# Nanobody design against an HMA domain

The target is an HMA domain-containing protein from Bacteroidota.

Target sequence: MKTENILVANLKCSGCANTITNKVGELKGIHSVVVDPEKDMVTVNYEESLSRDIITAKLLSLGYPEATAENGLLTQLKSYASCMIGRMAK

Starting nanobody, numbered sequentially along the chain: QVQLAESGGGLVQPGGSLRLSCSASGGTSSLKIMGWYRQAPGKQRELVASIDLDDPSRTNYADSVKGRFTISRDNVEKRVYLEMNNLKPEDTAVYYCNAKSDTAMYWGQGTQVTVSS

Modelled complex:
């Protein structure tokens, strides 16, 4: 039994979380799927016979690609810019 | 995390009855729907029955089990039951408890139901 925390792009709304849980939860070998939209995080608990690649491919097909270093950098830049704006306004 | 515990599976003759039970424990306050799915060998997992935990009159059944199976819930605990009557060989499958919230889905380990003469 394995647990993975997968950062994904495009996780913007509560309807997205329901879609992810239903569609990822349908994969054979999944025991649980938990989505945290505030953290852009999908947490899966699954049998070792199911590969991580199948899970990330399913997420990609639904429109939720895994955050890569490039995607993570863009997210970090957006967060940093928002933080800088808030500090300057004070 | 939510944990699901199933019971009540077994071997029964055609026309017989079984009652499945599933209890949810852990962080269960966000759960909205519980239900049962089944998977026969070589087939995909399919919905059997589901019940809204906040409005138990809101139930959903597969067409193949309507009139024979009844889902219900405990008034106090996050526990659901599946009463299976007039069982047929086609009902033979592993039955999985399922629990959902807006942001999470959980599966039980499954219980075997075998209907055979």
């Amino acid at each position: 039994m394995k647990t993975e925390n997968i950062l994904v792009a495009n996780l913007k709304c509560s309807g997205c979380a329901n879609t992810i849980t239903n569609k990822v939860g349908e994969l054979k070998g999944i025991h649980s799927v938990v989505v945290d939209p505030e953290k852009d995080m999908v947490t899966v608990n699954y049998e070792e016979s199911l590969s991580r690649d199948i899970i990330t491919a399913k997420l990609l097909s639904l429109g939720y690609p895994e955050a890569t270093a490039e995607n993570g950098l863009l997210t970090q830049l957006k967060s940093y810019a928002s933080c800088m704006i808030g500090r300057m306004a004070k | 995390q939510v944990q699901l515990a199933e019971s009540g599976g077994g071997l029964v003759q055609p026309g017989g009855s079984l009652r499945l039970s599933c209890s949810a424990s852990g962080g269960t306050s966000s759960l909205k729907i519980m239900g049962w799915y089944r998977q026969a060998p070589g087939k995909q997992r399919e919905l059997v029955a589901s019940i809204d935990l906040d409005d138990p009159s809101r139930t959903n059944y597969a067409d193949s089990v309507k009139g024979r199976f009844t889902i219900s819930r405990d008034n106090v605990e996050k526990r659901v039951y599946l009463e299976m009557n007039n069982l047929k060989p086609e009902d033979t499958a592993v039955y999985y408890c399922n629990a959902k919230s807006d942001t999470a889905m959980y599966w039980g380990q499954g219980t075997q139901v075998t209907v055979s003469s």

All structures and binding outcomes here are predicted by computation, not measured.

## CDR3 against the target's helix and strand

Step 1 makes the CDR3 mutations Asp102Asn/Met105His. Asp102 grazes the target's helical Ala17 and Asn18. Met105 rests against target Thr21, Asn22 and Gly25, and its backbone hydrogen-bonds to that of strand residue Val33. The predicted call is enhanced binding, and both mutations carry forward. Asn102 forms a backbone hydrogen bond with Asn18, while His105 gives up Asn22 but bonds to the Thr21 backbone. Either new bond could help.

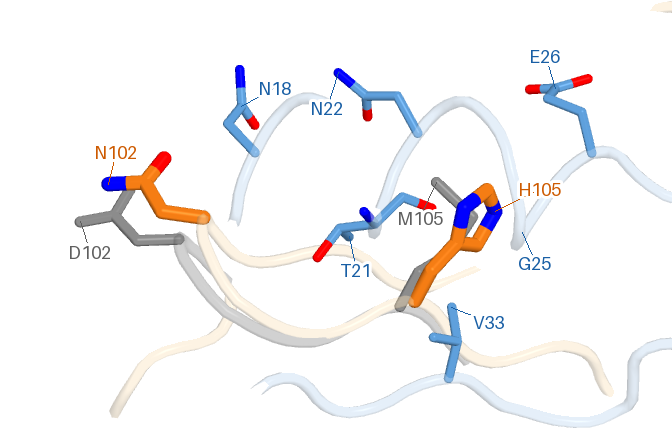
Met105His and Asp102Asn near target Asn18, Thr21, Gly25 and Val33, with old side chains gray, new ones orange and target residues blue. Only one of the repeated predictions is pictured each time, with dashes for its possible hydrogen bonds; some don't hold up in repeat predictions, and the text doesn't count them.

Step 2 tries Ala104Asp/Tyr106Ile. Both original side chains lie against target Val34, and Tyr106 also covers Ser32. Given this pair, the model expects greatly diminished binding. It cannot place the variant reliably, so there are no new contacts to read. A charge beside a hydrophobic valine may be costly, as may losing the broad aromatic ring.

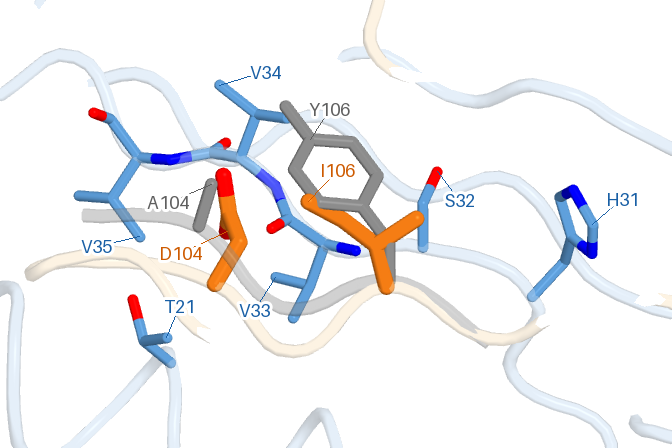
Ala104Asp and Tyr106Ile, laid onto the earlier pose, near target Ser32 and Val34.

Step 3 combines Asp52Glu/Arg58Glu/His105Met. The CDR2 residues 52 and 58 have no lasting contact with the target, while His105 touches Thr21 and Gly25 and bonds to the backbones of Thr21 and Val33. Per the model, binding moves upward, and this becomes the best design so far. Met105 keeps these contacts except the Thr21 hydrogen bond, which therefore seems dispensable. Neither glutamate engages the target, and the contacts do not explain the gain.

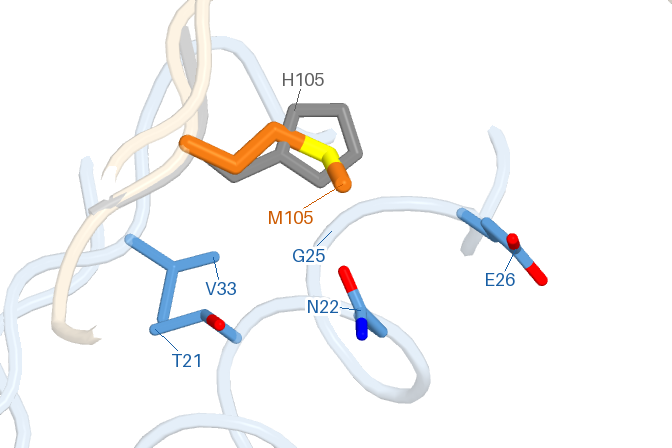
His105Met beside target Thr21, Gly25 and Val33.

## The middle of CDR3

Step 4 introduces Ser101Arg/Ala104Thr. Ser101 only brushes target Asn18 and Thr21, and Ala104 sits against Val34. Predicted binding falls far behind that of the best design so far, and no dependable binding arrangement emerges. The long arginine may crowd the helix, or the branched threonine may not fit where a methyl group did.

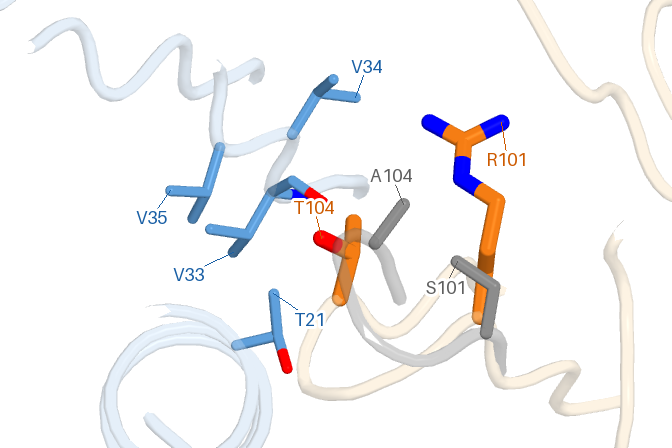
Ala104Thr and Ser101Arg, overlaid on the earlier pose, with target Thr21 and Val34.

Step 5 tests Thr103Phe/Ala104Phe. Thr103 touches target Ala17 and pairs its backbone with Val35, next to the contact between Ala104 and Val34. Computed affinity turns out much lower, and the model finds no convincing complex. Backbone pairing requires a close approach, which adjacent bulky rings could plausibly obstruct.

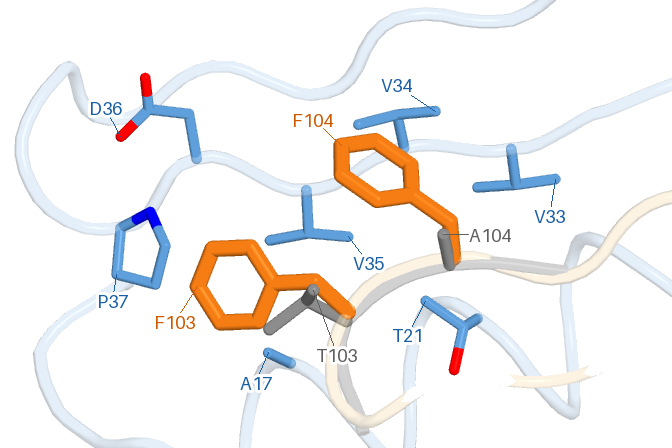
Thr103Phe and Ala104Phe, placed on the earlier pose, near target Ala17, Val34 and Val35.

Step 6 removes hydroxyl groups with Ser101Ala/Tyr106Phe. Ser101 lightly touches target Asn18 and Thr21, and Tyr106 covers Ser32 and Val34. This binder is predicted to bind about as avidly as the best design so far, and it is not kept. Phe106 covers the same residues, suggesting that the tyrosine hydroxyl adds little. Ala101 still grazes Thr21. Elsewhere, binder Thr103 gains packing with Val35 while Asn102 loses its bond to Asn18, changes that may offset each other.

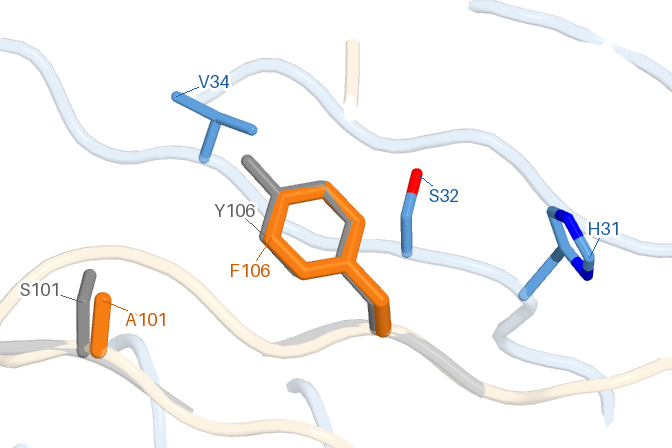
Tyr106Phe and Ser101Ala, shown with target His31, Ser32 and Val34.

Step 7 looks at Ser101Arg/Asn102Asp/Met105Phe. Ser101 skims the target helix, Asn102 bonds to the Asn18 backbone, and Met105 lies against Thr21 and Gly25 while pairing with Val33. The predicted call is sharply reduced binding, without a trustworthy structure. Arg101 recurs from step 4, which makes it a suspect, but the added charge at 102 or the rigid ring at 105 could also be responsible.

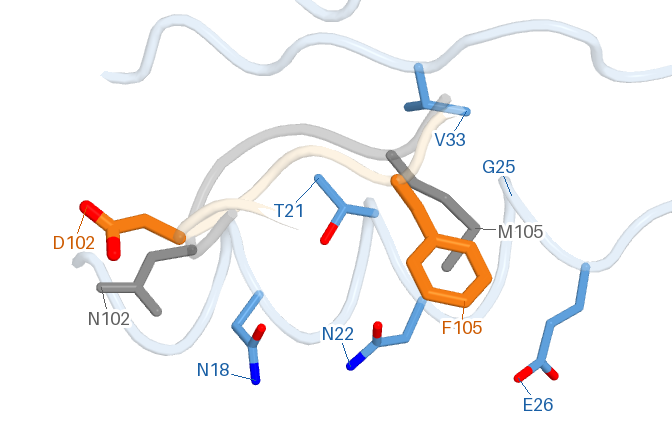
Met105Phe and Asn102Asp, laid onto the earlier pose, near target Asn18, Thr21 and Gly25.

Step 8 pairs Ala104Ser/Met105His. Ala104 contacts target Val34, while Met105 contacts Thr21, Gly25 and the Val33 backbone. Given these mutations, the model expects much weaker binding. Yet the contacts survive, and His105 again bonds to the Thr21 backbone, so they do not account for the drop. Histidine was part of the improvement in step 1, which points tentatively to Ser104, whose hydroxyl may be poorly suited to lying against valine.

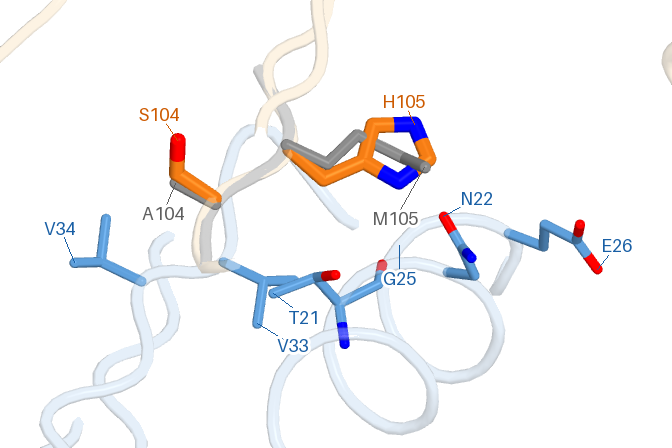
Met105His and Ala104Ser beside target Thr21, Gly25, Val33 and Val34.

Step 9 makes Ser101Asp/Ala104Ser/Met105Leu. Ser101 borders target Asn18 and Thr21, Ala104 meets Val34, and Met105 spans Thr21, Gly25 and Val33. Per the model, binding moves steeply downward. Ser104 and Leu105 preserve their predecessors' contacts, and Asp101 grazes only Asn18. Ser104 is shared with step 8, strengthening the suspicion that even a small polar group is unwelcome there, though it is never tested alone.

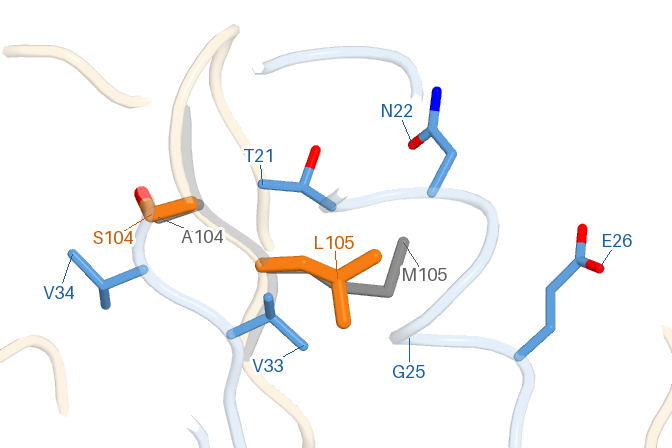
Met105Leu and Ala104Ser near target Thr21, Gly25, Val33 and Val34.

## CDR3 and the neighbouring loops

Step 10 tries Leu53Phe/Met105Leu. Leu53, in CDR2, does not consistently reach the target, whereas Met105 rests on Thr21 and Gly25 and pairs with Val33. Predicted binding resembles that of the best design so far, which stays in place. Phe53 remains out of contact, and Leu105 reproduces the methionine's interactions. Leucine thus seems an adequate hydrophobic substitute and an unlikely cause of the drop in step 9.

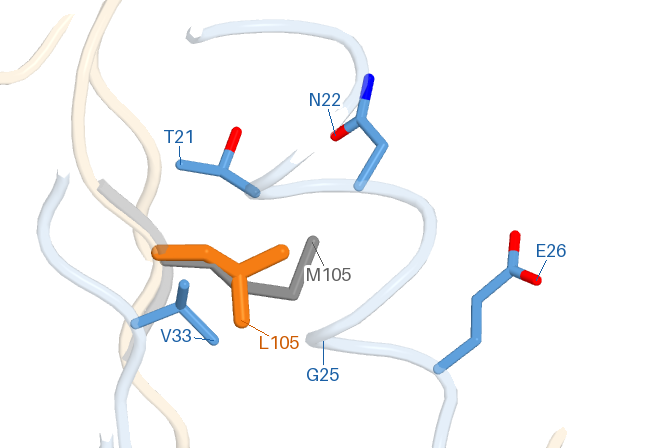
Met105Leu against target Thr21, Gly25 and Val33.

Step 11 introduces Lys100Ile/Asn102Asp in CDR3. Lys100 just reaches target Asn22, and Asn102 bonds to the Asn18 backbone. Computed affinity turns out far lower, with no reliable placement on the target. The starting design did dock with Asp102, so that residue need not prevent a complex. Replacing the flexible, charged lysine with a branched hydrophobic residue may disturb the loop, perhaps compounding a cost from the aspartate.

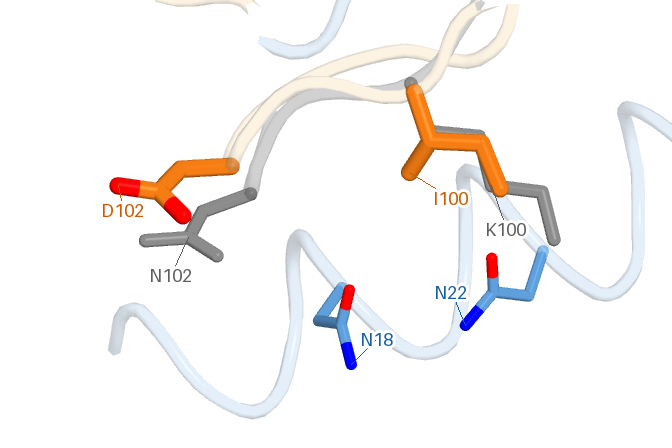
Asn102Asp and Lys100Ile, overlaid on the earlier pose, with target Asn18 and Asn22.

Step 12 tests Ser30Gly/Pro56Ser in the binder's CDR1 and CDR2. Neither original residue holds a contact with the target. This binder should, by prediction, bind about as avidly as the best design so far, and it is set aside. The new residues also stay clear of the interface, so any added loop flexibility appears to matter little.

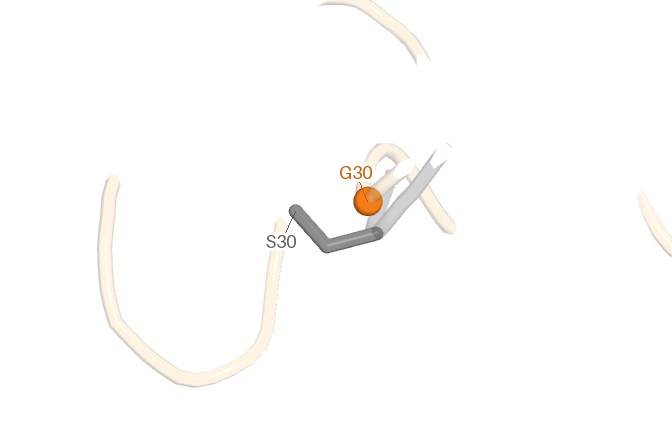
Ser30Gly in the binder, with no target residue close enough to draw.

Step 13 looks at Ser101Thr/Thr103Ile. Ser101 brushes target Asn18 and Thr21, while Thr103 touches Ala17 and pairs with Val35. The predicted call is reduced binding. Ile103 keeps the threonine's contacts, but Thr101 draws away from the target and binder Asn102 loses its bond to Asn18. The larger side chains may shift the loop. That bond also disappears in step 6 without a net penalty, so its loss is probably only part of the explanation.

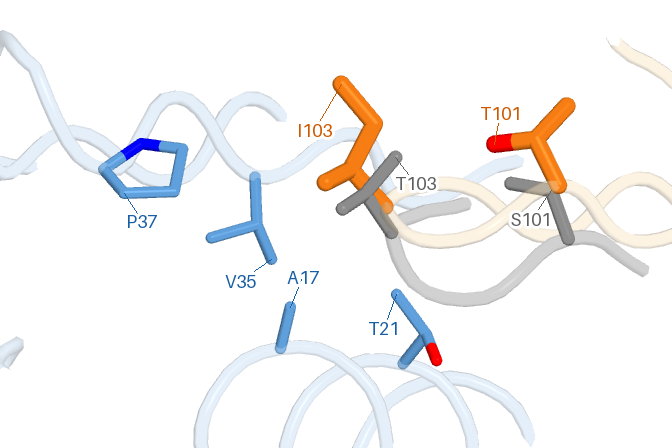
Thr103Ile and Ser101Thr near target Ala17, Thr21 and Val35.

Step 14 combines Lys100Leu/Ala104Leu/Tyr106Arg. Lys100 grazes target Asn22, Ala104 meets Val34, and Tyr106 covers Ser32 and Val34. Given all three mutations, the model expects severely diminished binding and cannot settle on a complex. Leucine may be too large for position 104 despite being hydrophobic, but the lost lysine and lost aromatic ring are also plausible causes.

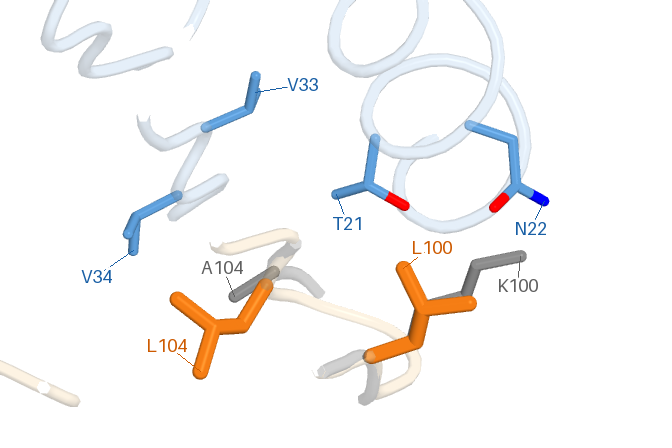
Lys100Leu and Ala104Leu, placed on the earlier pose, near target Asn22 and Val34.

## CDR1 and the base of CDR3

Step 15 makes Ile33Thr/Met34Arg in the binder's CDR1, where neither residue maintains contact with the target. Per the model, binding moves upward, and both mutations carry forward. Binder Thr33 and Arg34 do not engage the target either, so direct contacts cannot explain the improvement. An indirect effect on how CDR3 is supported is possible.

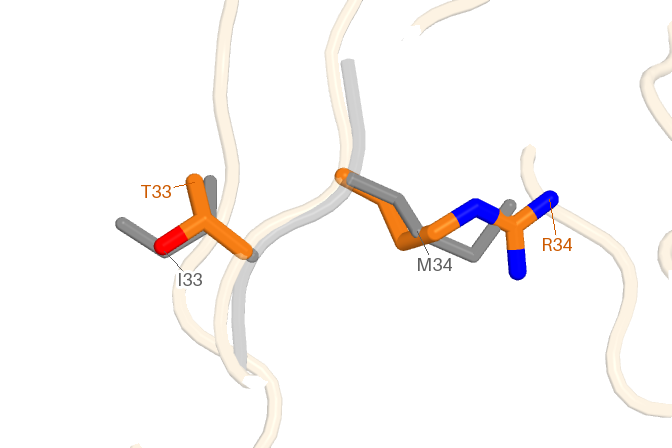
Ile33Thr and Met34Arg in the binder, with no target residue near enough to show.

Step 16 tries Ser29Asp/Lys100Arg. Binder Ser29 has no persistent target contact, and Lys100 lightly touches target Asn22. Predicted binding is much like that of the best design so far, so the pair is not adopted. Asp29 stays out of contact, while Arg100 hydrogen-bonds to Asn22 and forms a salt bridge with Glu26. Such polar interactions may only repay the cost of displacing water and immobilizing a long side chain.

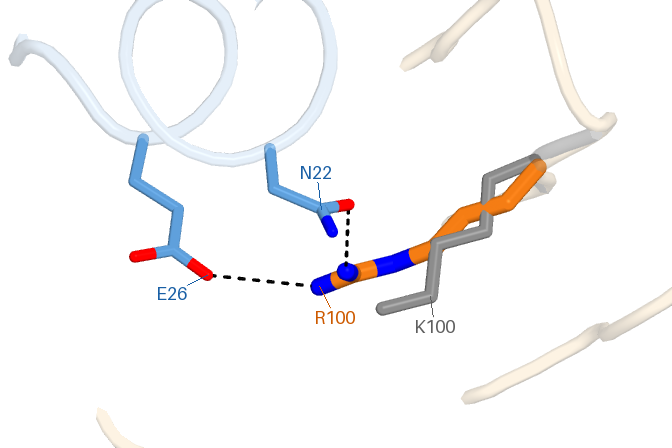
Lys100Arg beside target Asn22 and Glu26.

## What this target wants

The best design overall comes from step 15. It carries Ile33Thr/Met34Arg/Asp52Glu/Arg58Glu/Asp102Asn, with the original methionine restored at 105. Its interface is modelled with confidence, and its predicted binding is far better than that of the starting design.

Final sequence: QVQLAESGGGLVQPGGSLRLSCSASGGTSSLKTRGWYRQAPGKQRELVASIELDDPSETNYADSVKGRFTISRDNVEKRVYLEMNNLKPEDTAVYYCNAKSNTAMYWGQGTQVTVSS

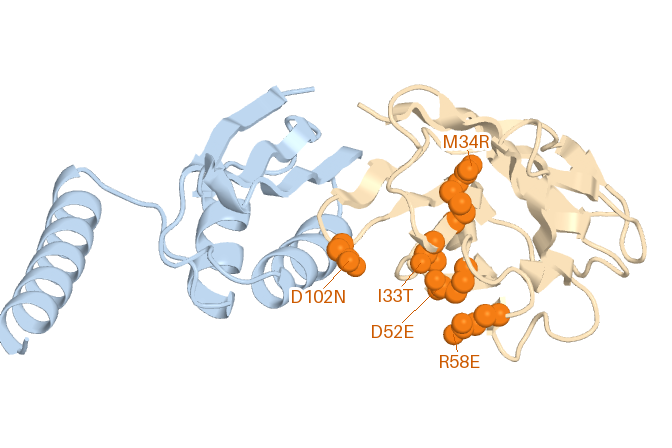
The whole final complex, with the target pale blue, the binder pale orange and side chains that differ from the start as orange spheres.

The predictions favor an interface carried by binder residues 102 to 107. Thr103, Met105 and framework Trp107 pair their backbones with target Val35, Val33 and His31, running alongside the target's strand. On the helix side, Asn102 bonds to the Asn18 backbone, and the backbones of Thr103 and Ala104 bond to Thr21.

Among side chains, they favor a small residue at 101, asparagine at 102, threonine at 103 and alanine at 104, against target Val34. Position 105 suits a flexible hydrophobic residue lying along the helix from Thr21 to Glu26, with methionine retained and leucine comparable. Position 106 suits an aromatic ring over Ser32 and Val34. Trp107, which is never varied, rests against His31 and bonds to the Gly25 backbone. Lysine or arginine fits at 100.

The clearest thing to avoid is replacing Ala104, since every variant that does so has much weaker predicted binding. The predictions also disfavor variants with a charge at 101, aspartate at 102, a hydrophobic residue at 100, phenylalanine at 103 or 105, or no ring at 106. All these mutations come in combinations, so their individual costs remain inferences. Finally, the CDR1 and CDR2 changes in the best design are worth keeping, although none of those residues makes a lasting contact with the target.